Client: The target is oligoribonuclease: MSANENNLIWIDLEMTGLDPERDRIIEIATLVTDANLNILAEGPTIAVHQSDEQLALMDDWNVRTHTASGLVERVKASTMGDREAELATLEFLKQWVPAGKSPICGNSIGQDRRFLFKYMPELEAYFHYRYLDVSTLKELARRWKPEILDGFTKQGTHQAMDDIRESVAELAYYREHFIKL

The starting binder is: QDFDEAAIAAEIATMDKYEARMVWLYLKAADNGRSLSEAGLSPSVRRMLRLGRRQGMRADDLFRFTR

Co-folded model of the target and the binder:
Amino acid sequence: MSANENNLIWIDLEMTGLDPERDRIIEIATLVTDANLNILAEGPTIAVHQSDEQLALMDDWNVRTHTASGLVERVKASTMGDREAELATLEFLKQWVPAGKSPICGNSIGQDRRFLFKYMPELEAYFHYRYLDVSTLKELARRWKPEILDGFTKQGTHQAMDDIRESVAELAYYREHFIKL
Amino acid sequence: QDFDEAAIAAEIATMDKYEARMVWLYLKAADNGRSLSEAGLSPSVRRMLRLGRRQGMRADDLFRFTR
């Protein structure tokens, strides 16, 4: 099996908050699709260890959300910090996509990229500089064809791999119902 | 107060995690007697806030629907 430059890397992060200068990555997951959105491989889903002091900075929303999903427990138990998680993710991606070829893919993915730029810079550099942000299509559909928006629903679990699968499915939904091929 | 739970759940199901957190922030501000500018909010967030305000929803109530 060989890397294909047309394959797409999908990524989602969970974080302790929204500000890369203060907040930290606590989960990373990736998967690879082909150009037609068939899932080729799911990468490791990694809880990223952060100190109790760092976790204590989360607001009430993040505390309740990440405790309910079980992520806080996984983060505290994890032996993998930012760099270990970055390397494990890169090892997976190199099997499927050559360096620099895939845009970063996901929902509202610019926020994730800000965190990668600060905490996982080698992984950030592995993506092409372009974005495949599914939320762009949601914004267009909301304005141009709002009647299709209720046809796709999300679980809202705040588990990274589930969110990635939903992002791929959401793009496939817009391909079928919004994009004229 | 009894919420229209189906309508709330349906609206939340169209939202991403950033939109849900934004709804929570605005409800939390309202719980504390503060009003925040709604300029720049997505239509989904605005719809959810209108729905919640009509029914007296507080920030903590949102967690009944986001699990």

Where do they meet?

Consultant: All the structures and outcomes here are computed, with binding predicted rather than measured. The binder's second helix reaches the target's acidic Asp12 and Glu14, and a patch around Leu18, Asp59 and Trp61. Its first and third helices meet a basic stretch containing the target's Lys138 and Arg142, while its fourth lies by the target's Trp61 and Arg64. The best design so far is our reference.

Client: The binder's Ala20 rests against the target's Trp61. What happens to binding with threonine in place of Ala20?

Consultant: Predicted binding is roughly unchanged, so the reference stays. Threonine meets the same ring, apparently fitting without adding anything useful.

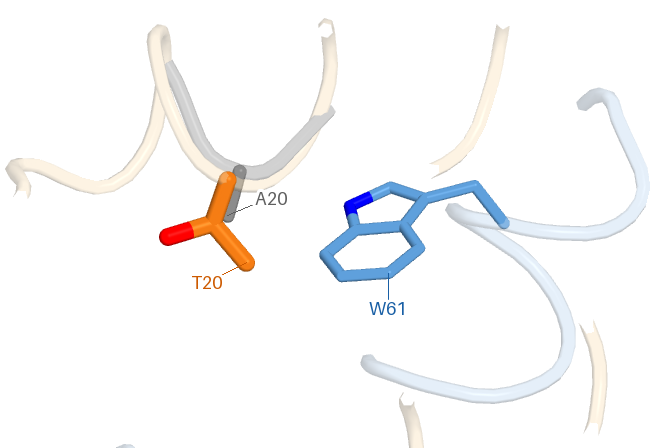
Threonine in place of Ala20 beside the target's Trp61, with the old side chain gray, the new one orange and target residues blue. Each close-up shows one of several predicted models, with close polar atoms joined by dashes; some don't hold up in repeat predictions, and the text doesn't count them.

Client: The binder's Pro43, in its third helix, touches the target's Arg142. Is a variant with leucine in place of Pro43 worth pursuing?

Consultant: Yes, it is predicted to bind better and becomes the reference. Leucine reaches the target's Arg142 and Arg143, probably covering their hydrocarbon stems. The salt bridge to Arg142 passes from the binder's Glu19 to its Glu11, and the binder's Asp16 gains hydrogen bonds to the target's Ser108 and Ser135, so the benefit may be partly indirect.

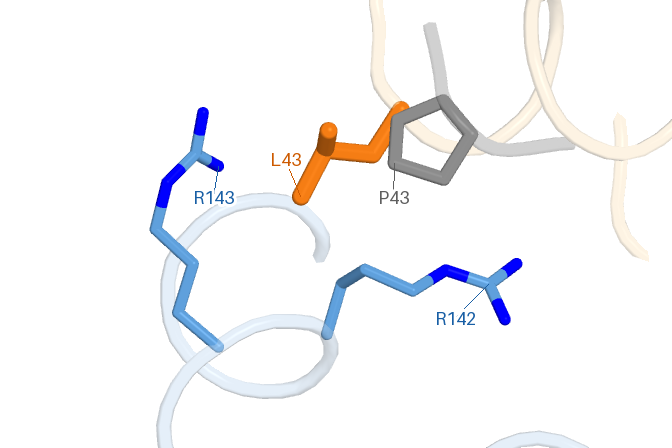
Leucine in place of Pro43, with the target's Arg142 and Arg143.

Client: The binder's Ala13 touches the target's Thr153 and forms a backbone hydrogen bond with Lys154; its Thr66 grazes the target's Trp61. True or false: glycine in place of Ala13, with alanine in place of Thr66, changes binding very little.

Consultant: False; predicted binding deteriorates, and we keep the reference. The variant cannot be placed reliably on the target. Both edits trim side chains, and glycine can loosen a helix, but neither can be singled out.

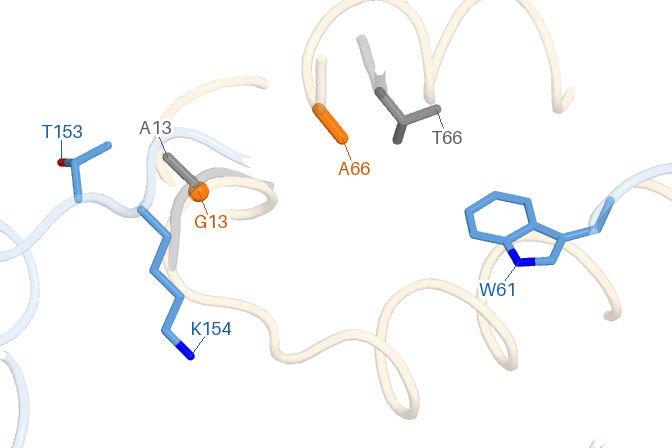
Glycine in place of Ala13 and alanine in place of Thr66, with the target's Trp61, Thr153 and Lys154.

Client: The binder's last residue, Arg67, brushes the target's Ala68, Gly156 and His158. What does glutamine in place of Arg67 do?

Consultant: Very little to predicted binding, and the reference stands. Glutamine skims the target's Arg64, Thr65 and Ala68 instead. This end seems too loosely engaged for its charge to matter.

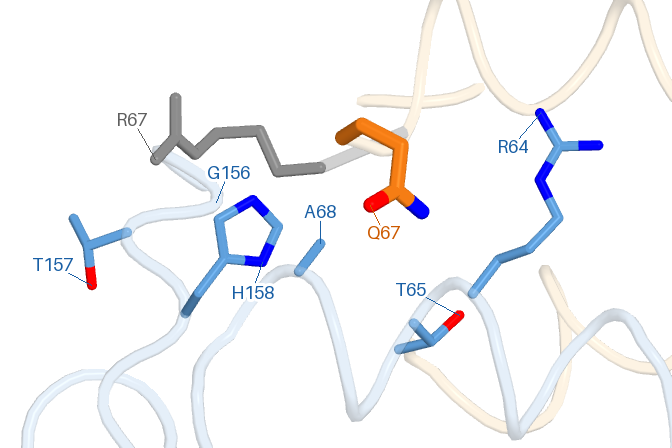
Glutamine in place of Arg67, with target residues including Arg64, Ala68 and His158.

Client: Take arginine in place of Glu19, serine in place of Arg21, valine in place of Leu43 and arginine in place of Phe63. On the target, Glu19 pairs with Lys138, Arg21 pairs with Asp59 and touches Leu18 and Trp61, Leu43 meets Arg142 and Arg143, and Phe63 meets Trp61 and Arg64. Is this worth pursuing?

Consultant: No, it is predicted to bind far worse, with no dependable placement, so we drop it. Removing salt bridges and putting arginines near the target's Lys138 and Arg64 could both hurt, though the edits cannot be separated.

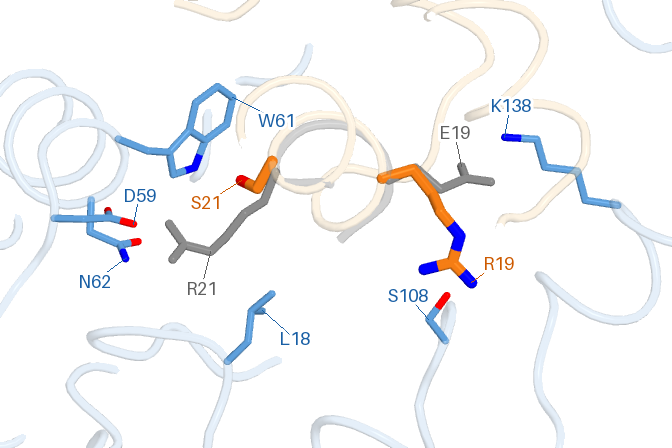
Serine in place of Arg21 and arginine in place of Glu19, laid onto the earlier design's pose, with target residues including Asp59, Trp61 and Lys138.

Client: The binder's Asp16, in a loop, touches the target's Asn107 and hydrogen-bonds to Ser108 and Ser135. True or false: serine in place of Asp16 makes little difference.

Consultant: False; modelled binding weakens, so aspartate stays. Serine has only glancing contact there and loses those hydrogen bonds, although the binder's Lys17 gains contact with the target's Glu14. Aspartate's longer reach and charged oxygens probably suit the target's hydroxyls better.

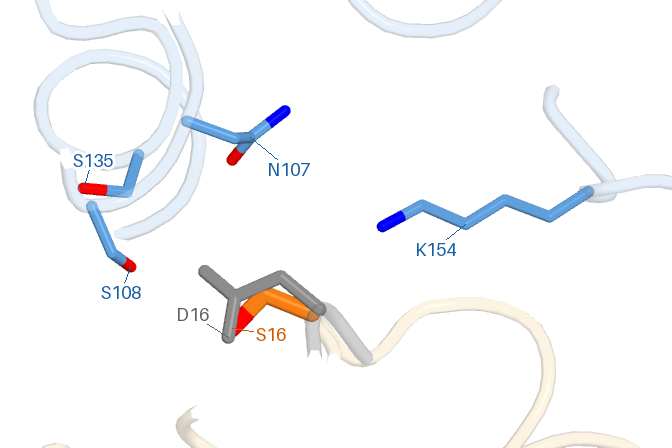
Serine in place of Asp16, with the target's Asn107, Ser108, Ser135 and Lys154.

Client: Consider aspartate in place of Ala13, aspartate in place of Tyr18, asparagine in place of Arg47 and proline in place of Arg67. The binder's Tyr18 lies against the target's Met15, Leu18, Ser108 and Gln111 and hydrogen-bonds to Asp112. Its Ala13 holds the target's Thr153 and Lys154, its Arg47 sits near the like-charged Arg142, and its Arg67 is peripheral. What happens to binding?

Consultant: It is predicted to get much weaker, and the reference stays. No trustworthy arrangement emerges. An aspartate in a partly greasy pocket beside the target's Asp112 is a plausible culprit, but any of the edits could contribute.

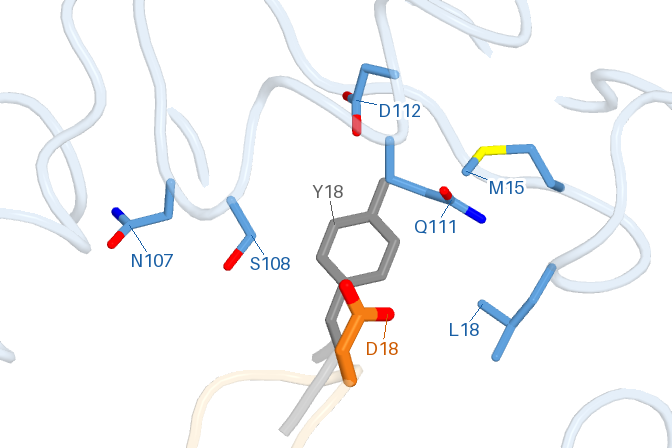
Aspartate in place of Tyr18, with target residues including Met15, Leu18 and Asp112.

Client: The binder's Met15, in a loop, just reaches the target's Lys138 and Lys154. Is arginine in place of Met15 worth pursuing?

Consultant: No, predicted binding is far worse, so it is discarded. The binder's position becomes uncertain. Methionine's sparse contacts don't explain so large a loss, but a positive charge near these lysines may be repelled.

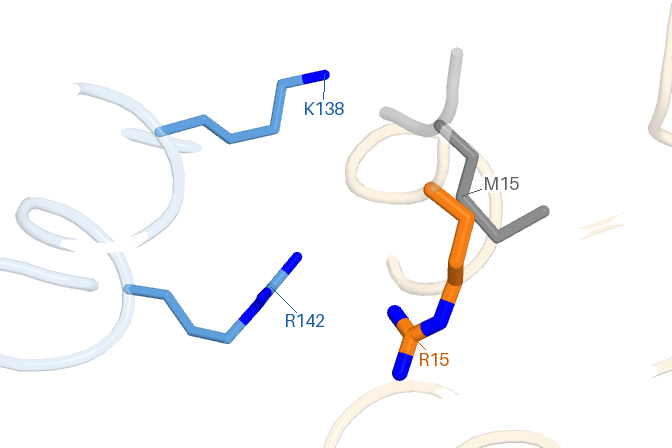
Arginine in place of Met15, with the target's Lys138 and Arg142.

Client: Now methionine in place of Lys17, aspartate in place of Glu19, glutamine in place of Arg47 and glutamate in place of Phe63. The binder's Lys17 forms salt bridges with the target's Asp12 and Glu14 and hydrogen-bonds to Leu13's backbone. The others face the target's Lys138, Arg142 and Trp61, respectively. True or false: binding changes very little.

Consultant: False; computed binding deteriorates sharply, and the reference holds. There is no reliable complex to inspect. Methionine cannot supply lysine's charge to that acidic pocket, which may matter, but it isn't tested alone.

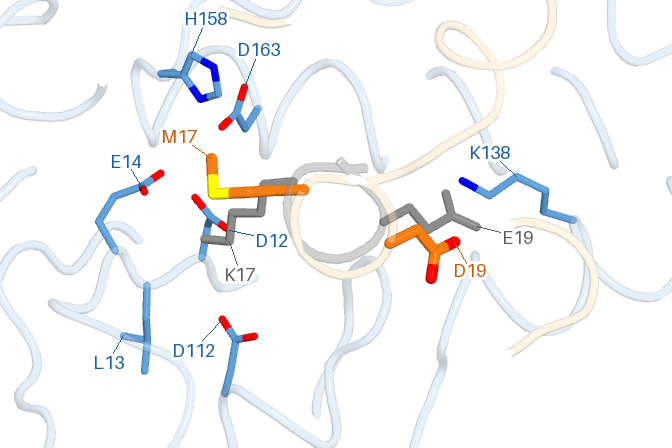
Methionine in place of Lys17 and aspartate in place of Glu19, with target residues including Asp12, Glu14 and Lys138.

Client: What happens with phenylalanine in place of Met15 and tyrosine in place of Arg21? The binder's Met15 skims the target's lysines, while its Arg21 pairs with the target's Asp59 and rests on Leu18 and Trp61.

Consultant: Predicted binding improves greatly, making this the reference. Tyrosine lies against the target's Leu18, Asp59 and Trp61 and hydrogen-bonds to Asp59 and Asn62. A ring tipped with a hydroxyl seems well matched to this mixed greasy and polar patch. Phenylalanine remains marginal, while the binder's Thr14 gains a hydrogen bond to the target's Lys138. The contacts point toward tyrosine, but neither edit is isolated.

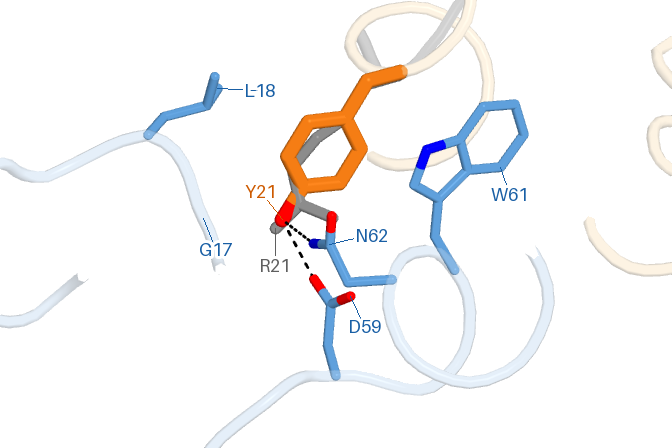
Tyrosine in place of Arg21, with target residues including Leu18, Asp59, Trp61 and Asn62.

Client: The binder's Tyr18 still sits by the target's Met15, Leu18, Ser108 and Gln111, hydrogen-bonded to Asp112. Is leucine in place of Tyr18 worth pursuing?

Consultant: Not for binding; the prediction is about the same, and tyrosine stays. Leucine makes only light contact and loses the hydrogen bond, while the binder's Lys17 gains contact with the target's Glu14. The contacts don't readily explain this tolerance, but the ring appears dispensable.

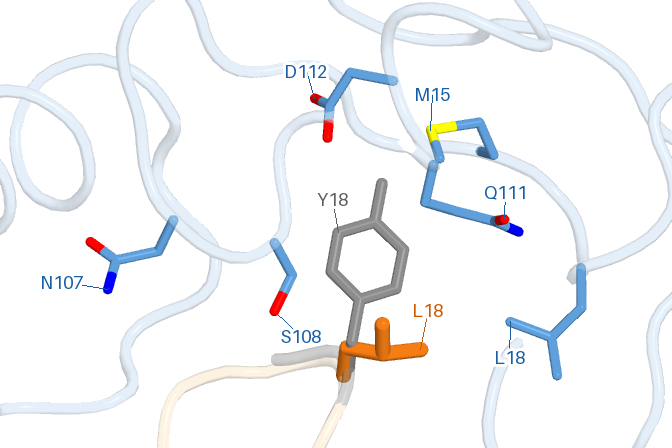
Leucine in place of the binder's Tyr18, with target residues including Leu18, Gln111 and Asp112.

Client: Take phenylalanine in place of Lys17, arginine in place of Trp24, tyrosine in place of Asp60 and tyrosine in place of Phe63. The binder's Lys17 pairs with the target's Asp12, its Trp24 covers the target's Asp59, Asp60 and Trp61, its own Asp60 pairs with the target's Arg64, and its Phe63 meets Trp61 and Arg64. True or false: binding hardly changes.

Consultant: False; predicted binding falls steeply, so we keep the reference. The variant has no convincing placement. Losing lysine from the acidic pocket is again suspect, but so is losing tryptophan's broad surface.

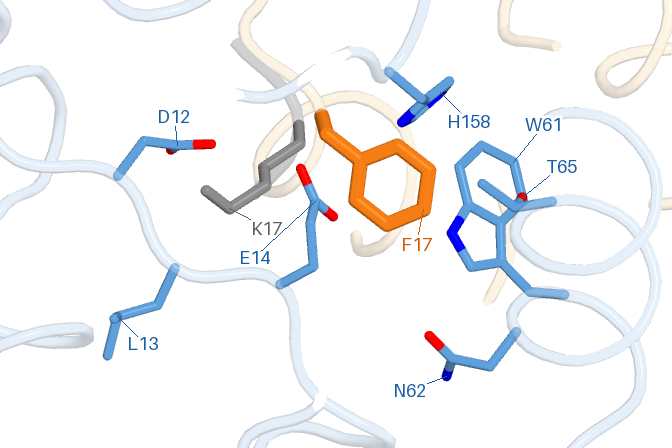
Phenylalanine in place of Lys17, laid onto the earlier design's pose, with target residues including Asp12, Leu13 and Glu14.

Client: What about leucine in place of Phe15, tyrosine in place of Leu62, methionine in place of Phe63 and glutamine in place of Arg67? The binder's Leu62 and Phe63 touch the target's Trp61, with Phe63 also reaching Arg64; its Phe15 and Arg67 only graze the target.

Consultant: Predicted binding improves, and all these edits enter the reference. Tyrosine and methionine keep the same partners, while leucine and glutamine remain peripheral. The binder's Asp60 no longer crowds the target's Asp60, though its Thr14 loses a hydrogen bond to the target's Lys138. Less repulsion or a better fit around the target's Trp61 may help, but the contacts don't settle it.

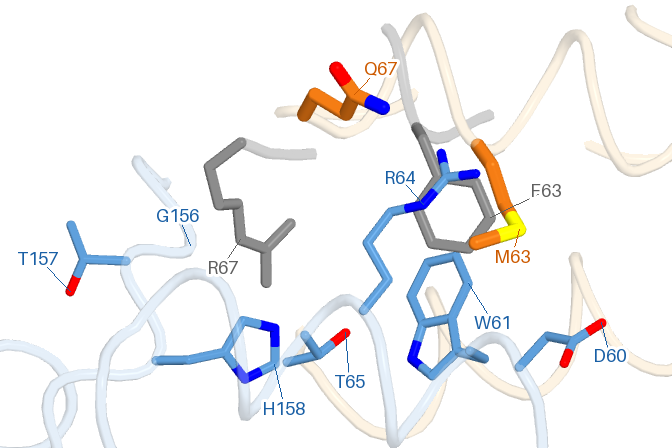
Methionine in place of Phe63 and glutamine in place of Arg67, with target residues including Asp60, Trp61 and Arg64.

Client: The binder's Ala13 still touches the target's Thr153 and bonds backbone to backbone with Lys154. Is threonine in place of Ala13 worth pursuing?

Consultant: No, it is expected to bind worse, so alanine stays. Threonine keeps the Thr153 contact but loses the backbone hydrogen bond, and the binder's Asp16 loses contact with the target's Asn107. The branched side chain probably holds the backbones apart.

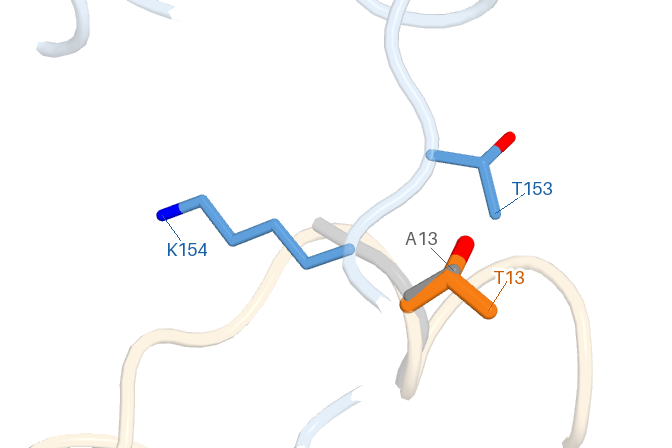
Threonine in place of Ala13, with the target's Thr153 and Lys154.

Client: With those same Ala13 contacts, true or false: glycine in place of Ala13 changes binding very little.

Consultant: True, by prediction, and the reference stands. Glycine gives up the target's Thr153 but keeps the bond to Lys154, suggesting that bond matters more. The earlier loss with glycine may therefore involve alanine in place of Thr66, although the reference has since changed.

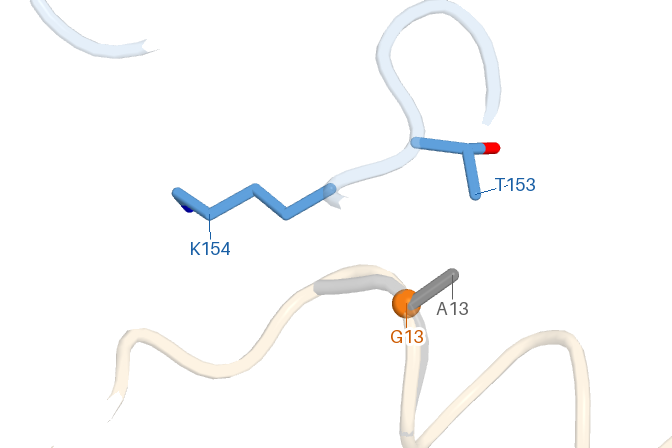
Glycine in place of Ala13, with the target's Thr153 and Lys154.

Client: Which design is best overall?

Consultant: The current reference, predicted to bind far better than the start through a confidently modelled interface: QDFDEAAIAAEIATLDKYEAYMVWLYLKAADNGRSLSEAGLSLSVRRMLRLGRRQGMRADDYMRFTQ

It carries Leu15, Tyr21, Leu43, Tyr62, Met63 and Gln67.

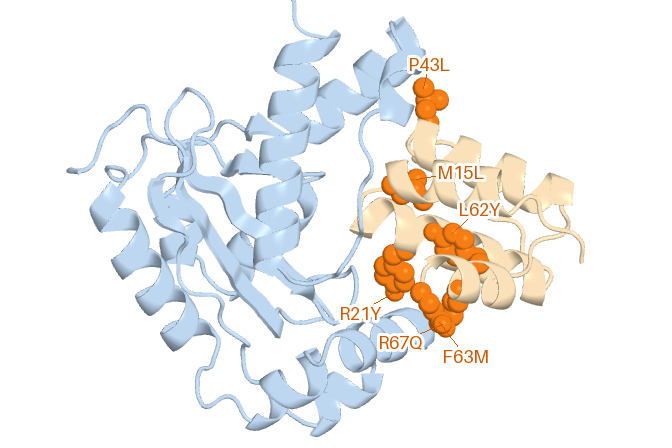
The final complex, with the target pale blue, the binder pale orange and side chains that differ from the start as orange spheres.

Client: What does this target want from a binder?

Consultant: The predictions favor a small residue at binder position 13, allowing a backbone bond to the target's Lys154, aspartate at 16 by the target's Asn107 and Ser108, and leucine at 43 against the target's Arg142 and Arg143. With less certainty, since their edits come in groups, they favor lysine at 17 for the target's Asp12 and Glu14, glutamate at 19 for its Lys138, and Tyr21, Trp24, Tyr62 and Met63 around its Trp61. Binder positions 18, 20 and 67 tolerate some change. Avoid arginine at 15, where hydrophobic residues are accepted, threonine at 13 and shortening Asp16 to serine.